Interface edits in a nanobody designed against a bacterial cupin domain-containing protein

The target is a cupin domain-containing protein from bacteria.

Target sequence: MSFENKYEVTSFNADINEFKVQAIFNDSYSKEIQILMPKGSMMQEHSAPAPIIVQVLKGEIDFIIDNKANNLKEFDCIRVKANIAHSLIAKDNSIIRLSLFKNDTFSRVCSVKIKQ

Starting nanobody, numbered sequentially along the chain: QVKLEESGGGLVQAGGSLRLSCAASERLDKYPFEAWFRQAPGAEREFVAVILRRAGATYYADSVKGRFTISRDNAKVTVYLQMNNLKREDTAVYFCAVASKVNNIFNPKEYDYWGQGTQVTVSS

Folding the sequences together gives this model.
């Protein structure tokens, strides 16, 4: 309903000054989220109600699942089943692409620990 | 209240080694971030190392990477910092700290409880 044109051109590139979560595409066609993670920043343990794909577009993170740190570098990708707890730590300033599926929502991602 | 007590500091020659210990007054199940910070005279407190309690993942300041190792005793409430190949610039008071939640693991303001510190002095 919100995707009115035949196509849309955009970029996931951004300056990494602070932790930020932003929807790049968020409609009935796709839900693609940009996550900006300054070095040392962390997303606390959480899970998604549907499968997700996480790709590092820039930088380096540890994707922690089942008490194991999966080191993901630029271009690396991890696919995670629904309801699997995970957390993220940025080892360098990082840009993350997060793909949501099914009935998952941008608002759920925004609720992941951002408390100061 | 969690109480933290550092030990193992002292005087050591450059190139030498020391092992710091941090004993907690109680189990740290609620504090998954167990870290060491240091403060040189006239400087701000700076991050040295952190270990994530459950995952065992470790993160280090660039200045100590490859020389220092943080670890913990699974059976006890003790965190260690093994310091090898010590340099004069490592001279500082070293503090143990723990946190329940952090947005940035490097930020001392996000750590909940602190020890009193132990002096490490590296002579030439």
């Amino acid at each position: 309903m919100s995707f009115e044109n035949k196509y849309e051109v955009t970029s996931f590139n951004a300056d990494i000054n602070e932790f930020k979560v932003q929807a790049i595409f968020n409609d009935s066609y796709s839900k693609e989220i940009q996550i900006l993670m300054p070095k040392g920043s962390m997303m606390q343990e959480h899970s998604a109600p549907a499968p997700i794909i996480v790709q590092v577009l820039k930088g380096e993170i540890d994707f922690i699942i089942d008490n194991k740190a999966n080191n993901l570098k630029e271009f690396d990708c991890i696919r995670v089943k629904a309801n699997i707890a995970h957390s993220l730590i940025a080892k360098d300033n990082s840009i993350i692409r997060l793909s949501l599926f099914k009935n998952d929502t941008f608002s759920r991602v925004c609720s992941v620990k951002i408390k100061q | 209240q969690v109480k933290l007590e550092e030990s193992g500091g002292g005087l050591v020659q450059a190139g030498g080694s020391l092992r710091l210990s941090c004993a907690a007054s109680e189990r740290l199940d609620k504090y998954p971030f167990e870290a060491w910070f240091r403060q040189a005279p006239g400087a701000e407190r700076e991050f040295v190392a952190v270990i994530l309690r459950r995952a065992g993942a470790t993160y280090y300041a660039d200045s100590v990477k490859g020389r220092f190792t943080i670890s913990r005793d699974n059976a006890k409430v003790t965190v260690y910092l093994q310091m090898n190949n010590l340099k004069r610039e490592d001279t500082a008071v070293y503090f143990c700290a723990v946190a329940s939640k952090v947005n940035n693991i490097f930020n001392p303001k996000e750590y909940d409880y602190w020890g009193q510190g132990t002096q490490v002095t590296v002579s030439s």

Every structure and effect reported here is predicted by computation, not measured.

Trial 1. The starting design, which serves as the first reference, receives A55I + Y59N + N103M. In the binder's CDR2, A55 rests against target N67, while Y59 hydrogen-bonds to target D62 and lies against D62, I89 and K91. In CDR3, N103 shares a backbone hydrogen bond with target M42. The variant ranks far lower. It cannot be placed reliably on the target, so its contacts are unknown. Losing the tyrosine's reach is one plausible cause, but the three edits cannot be separated.

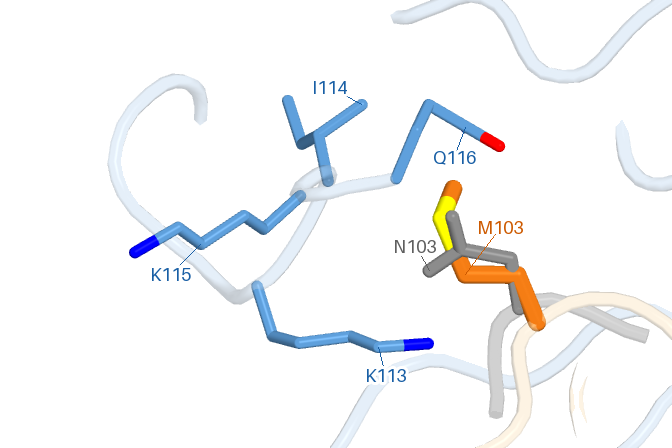
N103M overlaid on the reference pose near target K113, I114, K115 and Q116, with the old side chain in gray, the new one in orange and target residues in blue. Each close-up shows one of several predicted models, with close polar atoms joined by dashes; only those that persist from model to model count as bonds in the text.

Trial 2. The edits are A55V + N104L + I105P. Binder A55 touches target N67, binder N104 hydrogen-bonds to the backbone of target K39, and binder I105 pairs its backbone with target G40, which N104 also touches. The predicted effect is strongly negative, and no dependable binding arrangement emerges. Leucine cannot reproduce the hydrogen bond of an amide side chain, and proline lacks a backbone NH, so either could loosen CDR3. The larger residue at position 55 may also contribute.

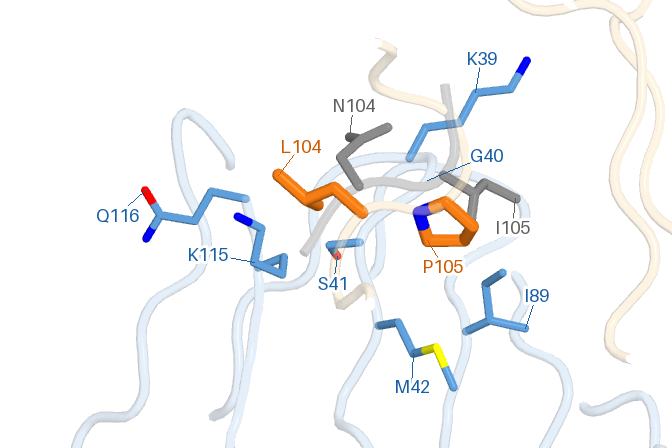
N104L + I105P with target K39, G40, S41, M42, I89, K115 and Q116.

Trial 3. Y59L alone replaces the tyrosine that bonds to target D62 and contacts I89 and K91. Predicted binding is much weaker, and the binder's position becomes uncertain. Leucine is hydrophobic but has neither the ring nor the hydroxyl, which suggests that hydrophobicity is not enough at this partly charged patch.

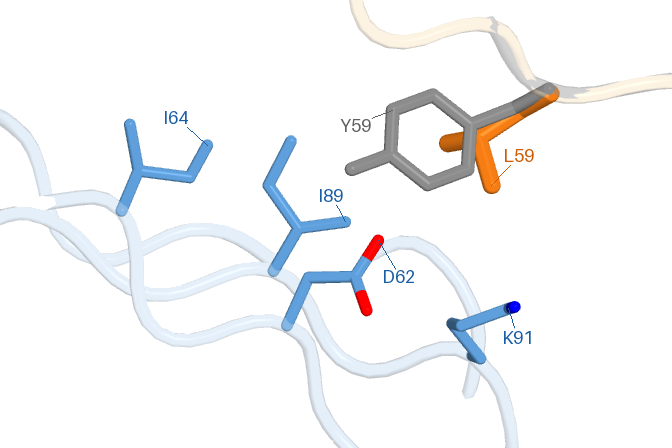
Y59L overlaid on the reference pose, with target D62, I64, I89 and K91.

Trial 4. A55F puts an aromatic side chain where a methyl group meets target N67. The edit is predicted to be highly deleterious and leaves no well-defined complex. The likely reason is that CDR2 sits too close to the target here to accommodate a ring. Crowding could also have played a part with isoleucine and valine in trials 1 and 2.

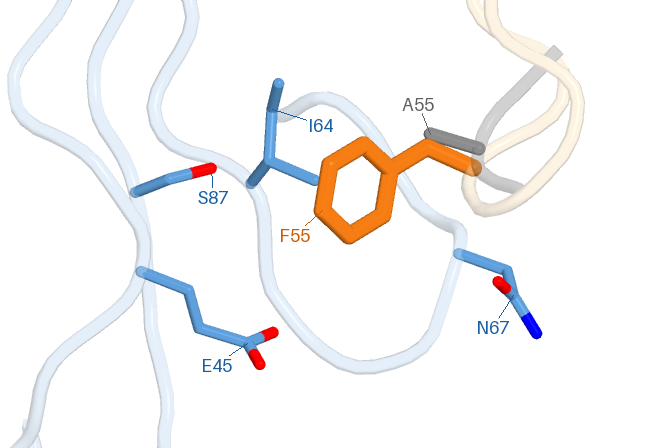
A55F with target E45, I64, N67 and S87.

Trial 5. F33S + N103M alters two binder residues that meet target M42: F33 of CDR1 through side-chain packing, and N103 through its backbone. This design ranks far below the reference, with no trustworthy placement. Serine would give up the favorable contact between an aromatic ring and methionine, although N103M could equally be responsible.

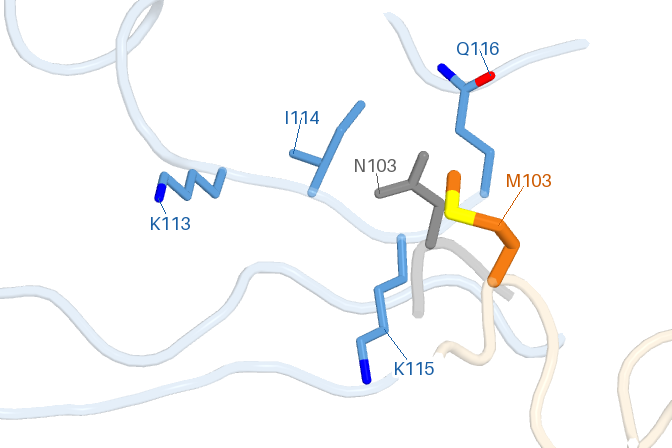
N103M with target K113, I114, K115 and Q116.

Trial 6. R54K + A57I + K101Q changes three binder residues that only graze target N67, A69 and Q44, respectively. The predicted effect is positive, and the variant becomes the reference. K54 still just brushes N67, but I57 now lies against target I64 and A69. Q101 contacts target Q44 and K115, and its backbone hydrogen-bonds to K115. Elsewhere, binder D112 gains a salt bridge to K115, while binder L52 loses contact with target I89. Isoleucine plausibly fills a hydrophobic gap, and removing the charge at position 101 may ease the approach to a target lysine. No single edit can be credited.

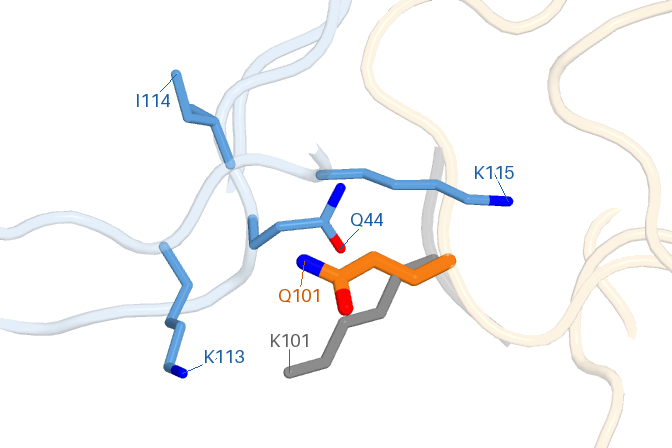
K101Q with target Q44, K113, I114 and K115.

Trial 7. N103K + I105E is applied to the new reference. Here binder N103 pairs with the backbone of target M42, touches I114 and K115, and hydrogen-bonds to the K115 backbone. Binder I105 lies against target G40 and pairs with its backbone. Predicted binding is far weaker, and the new contacts cannot be assigned. Long, charged side chains may be hard to accommodate where the two backbones run close together.

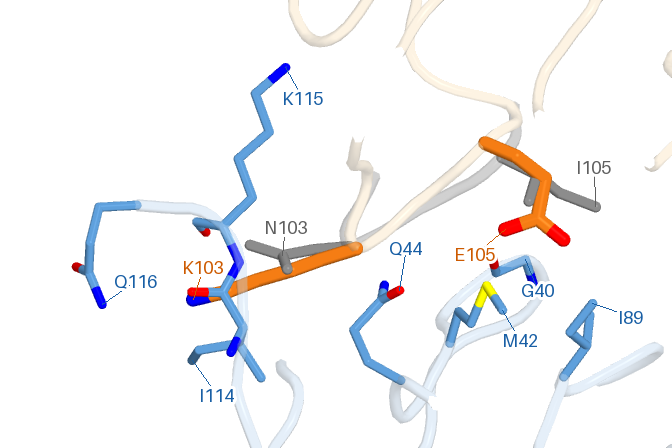
N103K + I105E overlaid on the reference pose, with target G40, M42, Q44, I89, I114, K115 and Q116.

Trial 8. Y59F removes the hydroxyl from the binder residue that contacts target D62, I89 and K91. The variant ranks much lower and has no reliable orientation on the target. Because the ring is retained, the result points to the hydrogen bond with target D62 as an important anchor, consistent with Y59L.

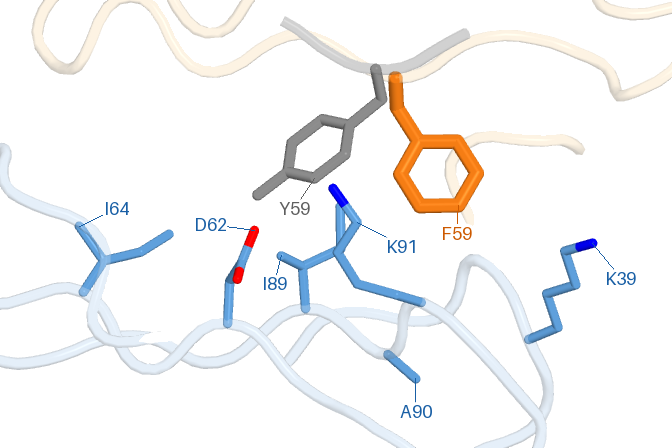
Y59F with target K39, D62, I64, I89, A90 and K91.

Trial 9. N103T + N104S + D112E falls entirely within CDR3. N103 contacts target M42, I114 and K115; N104 bonds to the backbone of target K39 and touches G40 and S41; and D112 forms the salt bridge with target K115. The combination is predicted to be strongly deleterious. T103 keeps the M42 pairing and the packing, but not the bond to the K115 backbone. S104 only skims target G40, S41 and M42, and E112 has no persistent partner. Binder Q101 and E110 also lose their backbone hydrogen bonds to K115, and Q101 its packing there. The shorter side chains at 103 and 104 probably cannot reach the target backbone as asparagine does.

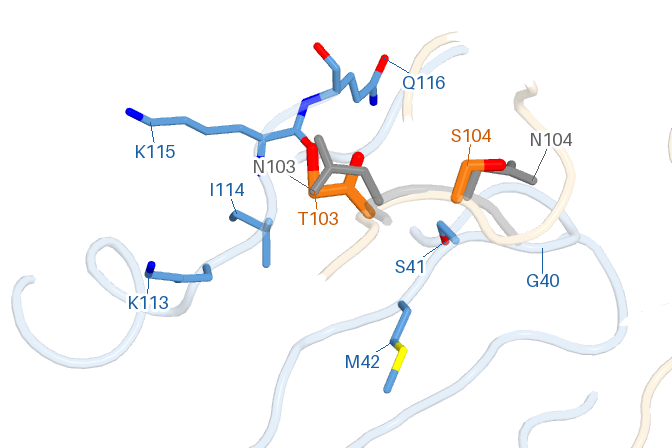
N103T + N104S with target G40, S41, M42, K113, I114, K115 and Q116.

Trial 10. D112V exchanges the aspartate paired with target K115 for a nonpolar residue. The edit is predicted to be neutral and is not carried forward. V112 makes no lasting contact, and binder Q101 no longer rests against K115. The salt bridge appears dispensable, perhaps because water competes well for both charges. This suggests that its loss does not by itself explain trial 9.

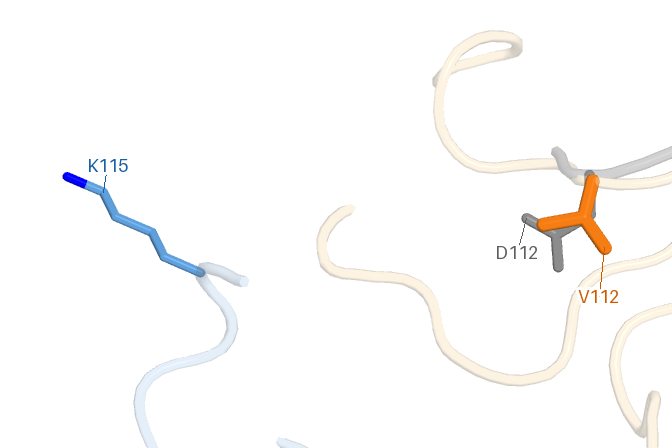
D112V with target K115.

Trial 11. The edits are F33W + K54Q + I57F. Binder F33 contacts target M42, K54 lightly touches target N67, and I57 covers target I64 and A69. The predicted effect is large and negative, with a complex too uncertain to interpret. Larger aromatic groups may overfill the space at position 33 or 57, though a role for K54Q cannot be excluded.

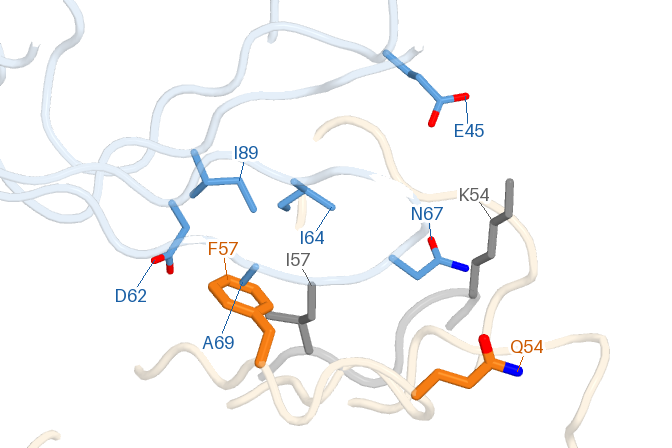
K54Q + I57F with target E45, D62, I64, N67, A69 and I89.

Trial 12. F33G + Y59K replaces the ring on target M42 and the tyrosine on target D62, I89 and K91. The design ranks far lower, and its binding geometry is unresolved. Lysine could in principle pair with target D62, but nothing indicates that it makes up for the tyrosine. Glycine also removes the whole side chain at position 33, so both edits may be costly.

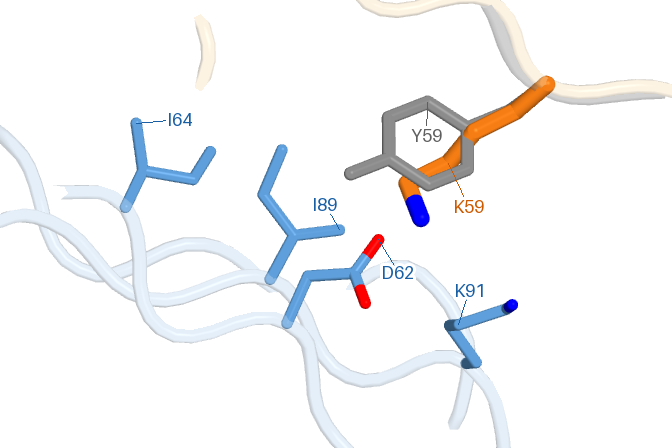
Y59K overlaid on the reference pose, with target D62, I64, I89 and K91.

Trial 13. E110D shortens a CDR3 residue whose backbone hydrogen-bonds to target K115. Predicted binding is much stronger, and this design becomes the reference. D110 keeps the backbone bond and now also packs against K115. Binder Q101 gains a hydrogen bond to the backbone of target I114, while binder N103 loses its contact with I114. Since the charge is unchanged, the gain probably comes from geometry, with the shorter side chain letting the loop fit more closely around K115.

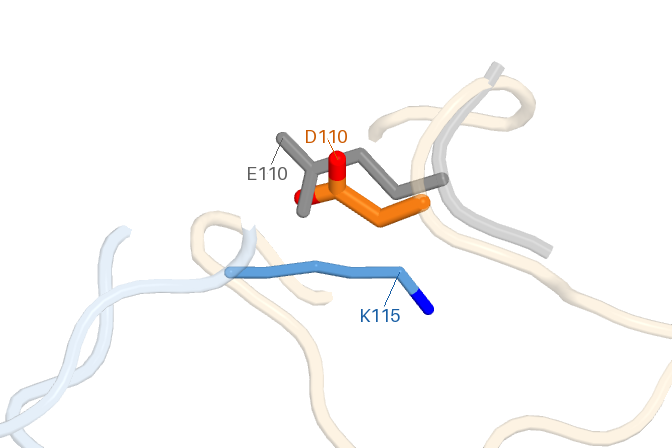
E110D with target K115.

Trial 14. Q101L + F106L introduces two leucines into CDR3. Q101 touches target Q44 and K115, bonding to the I114 backbone through its side chain and to K115 through its own backbone. F106 lies over target K39 and G40. The pair is predicted to be beneficial, and both edits enter the reference. L101 gives up the bond to I114 but keeps the one to K115, and it packs against Q44, K113, I114 and K115. L106 touches the same residues as F106. Leucine at 101 plausibly suits the target's isoleucine and the aliphatic stems of its lysines, although the two edits are not tested separately.

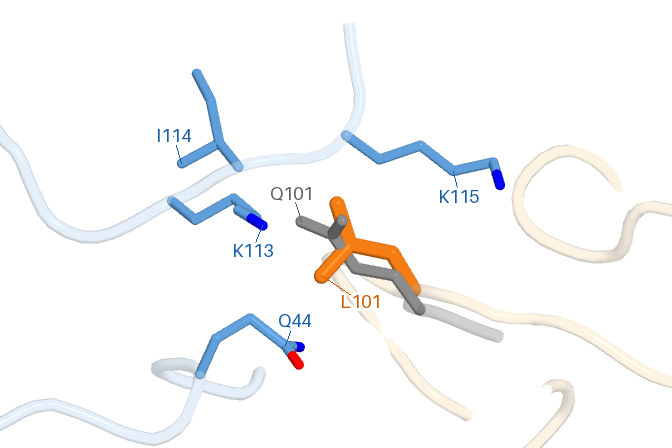
Q101L with target Q44, K113, I114 and K115.

Trial 15. The edits are F33Y + N103M. Both old residues contact target M42, and N103 also touches target K115 and bonds to its backbone. The variant ranks far below the reference. Y33 stays on M42 and adds a hydrogen bond to target Q44, and binder I105 gains contacts with target M42 and I89. M103 keeps the backbone pairing but touches K113 instead of K115. Binder L101 loses K113, and binder D110 loses its hold on K115. Disruption around K115 seems to outweigh the added contacts. Every variant containing N103M ranks far lower, but none isolates it.

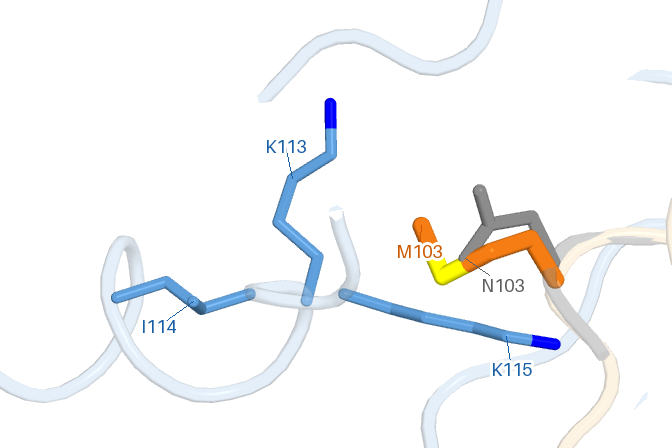
N103M with target K113, I114 and K115.

Trial 16. I57L + Y59A + L101F spans CDR2 and CDR3. I57 contacts target I64 and A69; Y59 contacts target D62, I89 and K91; and L101 contacts target Q44 and K113 to K115. Predicted binding is much weaker, so the reference is retained. L57 touches target D62 and I64, A59 has no stable contact, and binder D110 stops packing against K115. F101 preserves the contacts of leucine. Given trials 3 and 8, removal of the tyrosine is the most likely cause.

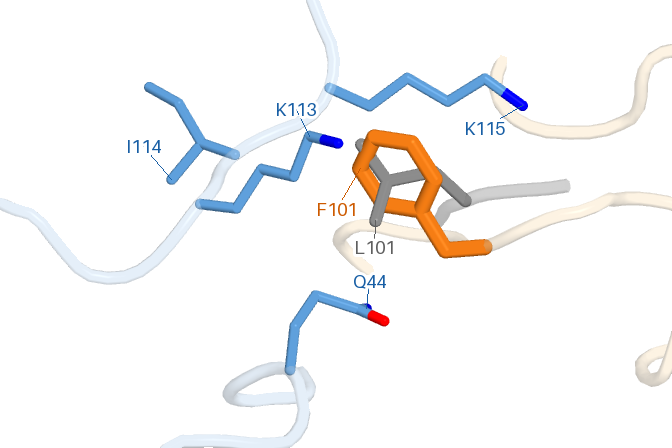
L101F with target Q44, K113, I114 and K115.

The best design overall is that of trial 14, which differs from the start by R54K + A57I + K101L + F106L + E110D. It ranks far higher than the starting design, and its interface is predicted with confidence.

Final sequence: QVKLEESGGGLVQAGGSLRLSCAASERLDKYPFEAWFRQAPGAEREFVAVILRKAGITYYADSVKGRFTISRDNAKVTVYLQMNNLKREDTAVYFCAVASLVNNILNPKDYDYWGQGTQVTVSS

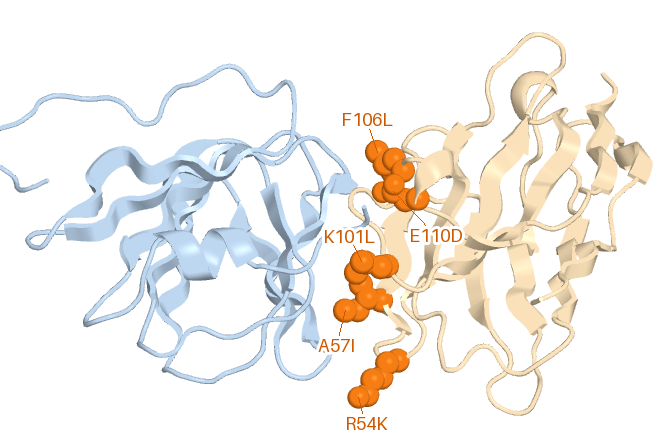
The whole final complex, with the target in pale blue, the binder in pale orange and the side chains that differ from the start as orange spheres.

The predictions favor a binder whose CDR2 presents tyrosine at position 59, with its hydroxyl on target D62 and its ring against I89 and K91. They also favor a small residue at 55, beside target N67. Isoleucine at 57 appears to suit target I64 and A69, and phenylalanine at 33 in CDR1 appears to suit target M42, though both inferences rest on combined edits. The binder's own D62, in the framework, forms a salt bridge with target K39 that no trial tests.

In CDR3, the favored designs pair the backbones of positions 103 and 105 with target M42 and G40, and keep asparagines at 103 and 104 to bond to the target backbone. Near target K115, aspartate at 110 is clearly preferred to glutamate, whereas the salt bridge from 112 appears optional. Leucines at 101 and 106 are favored as a pair. The predictions argue against replacing Y59 or placing a bulky residue at 55. Less directly, they also argue against larger rings at 33 or 57, loss of the ring at 33, replacement of either asparagine, and proline or glutamate at 105.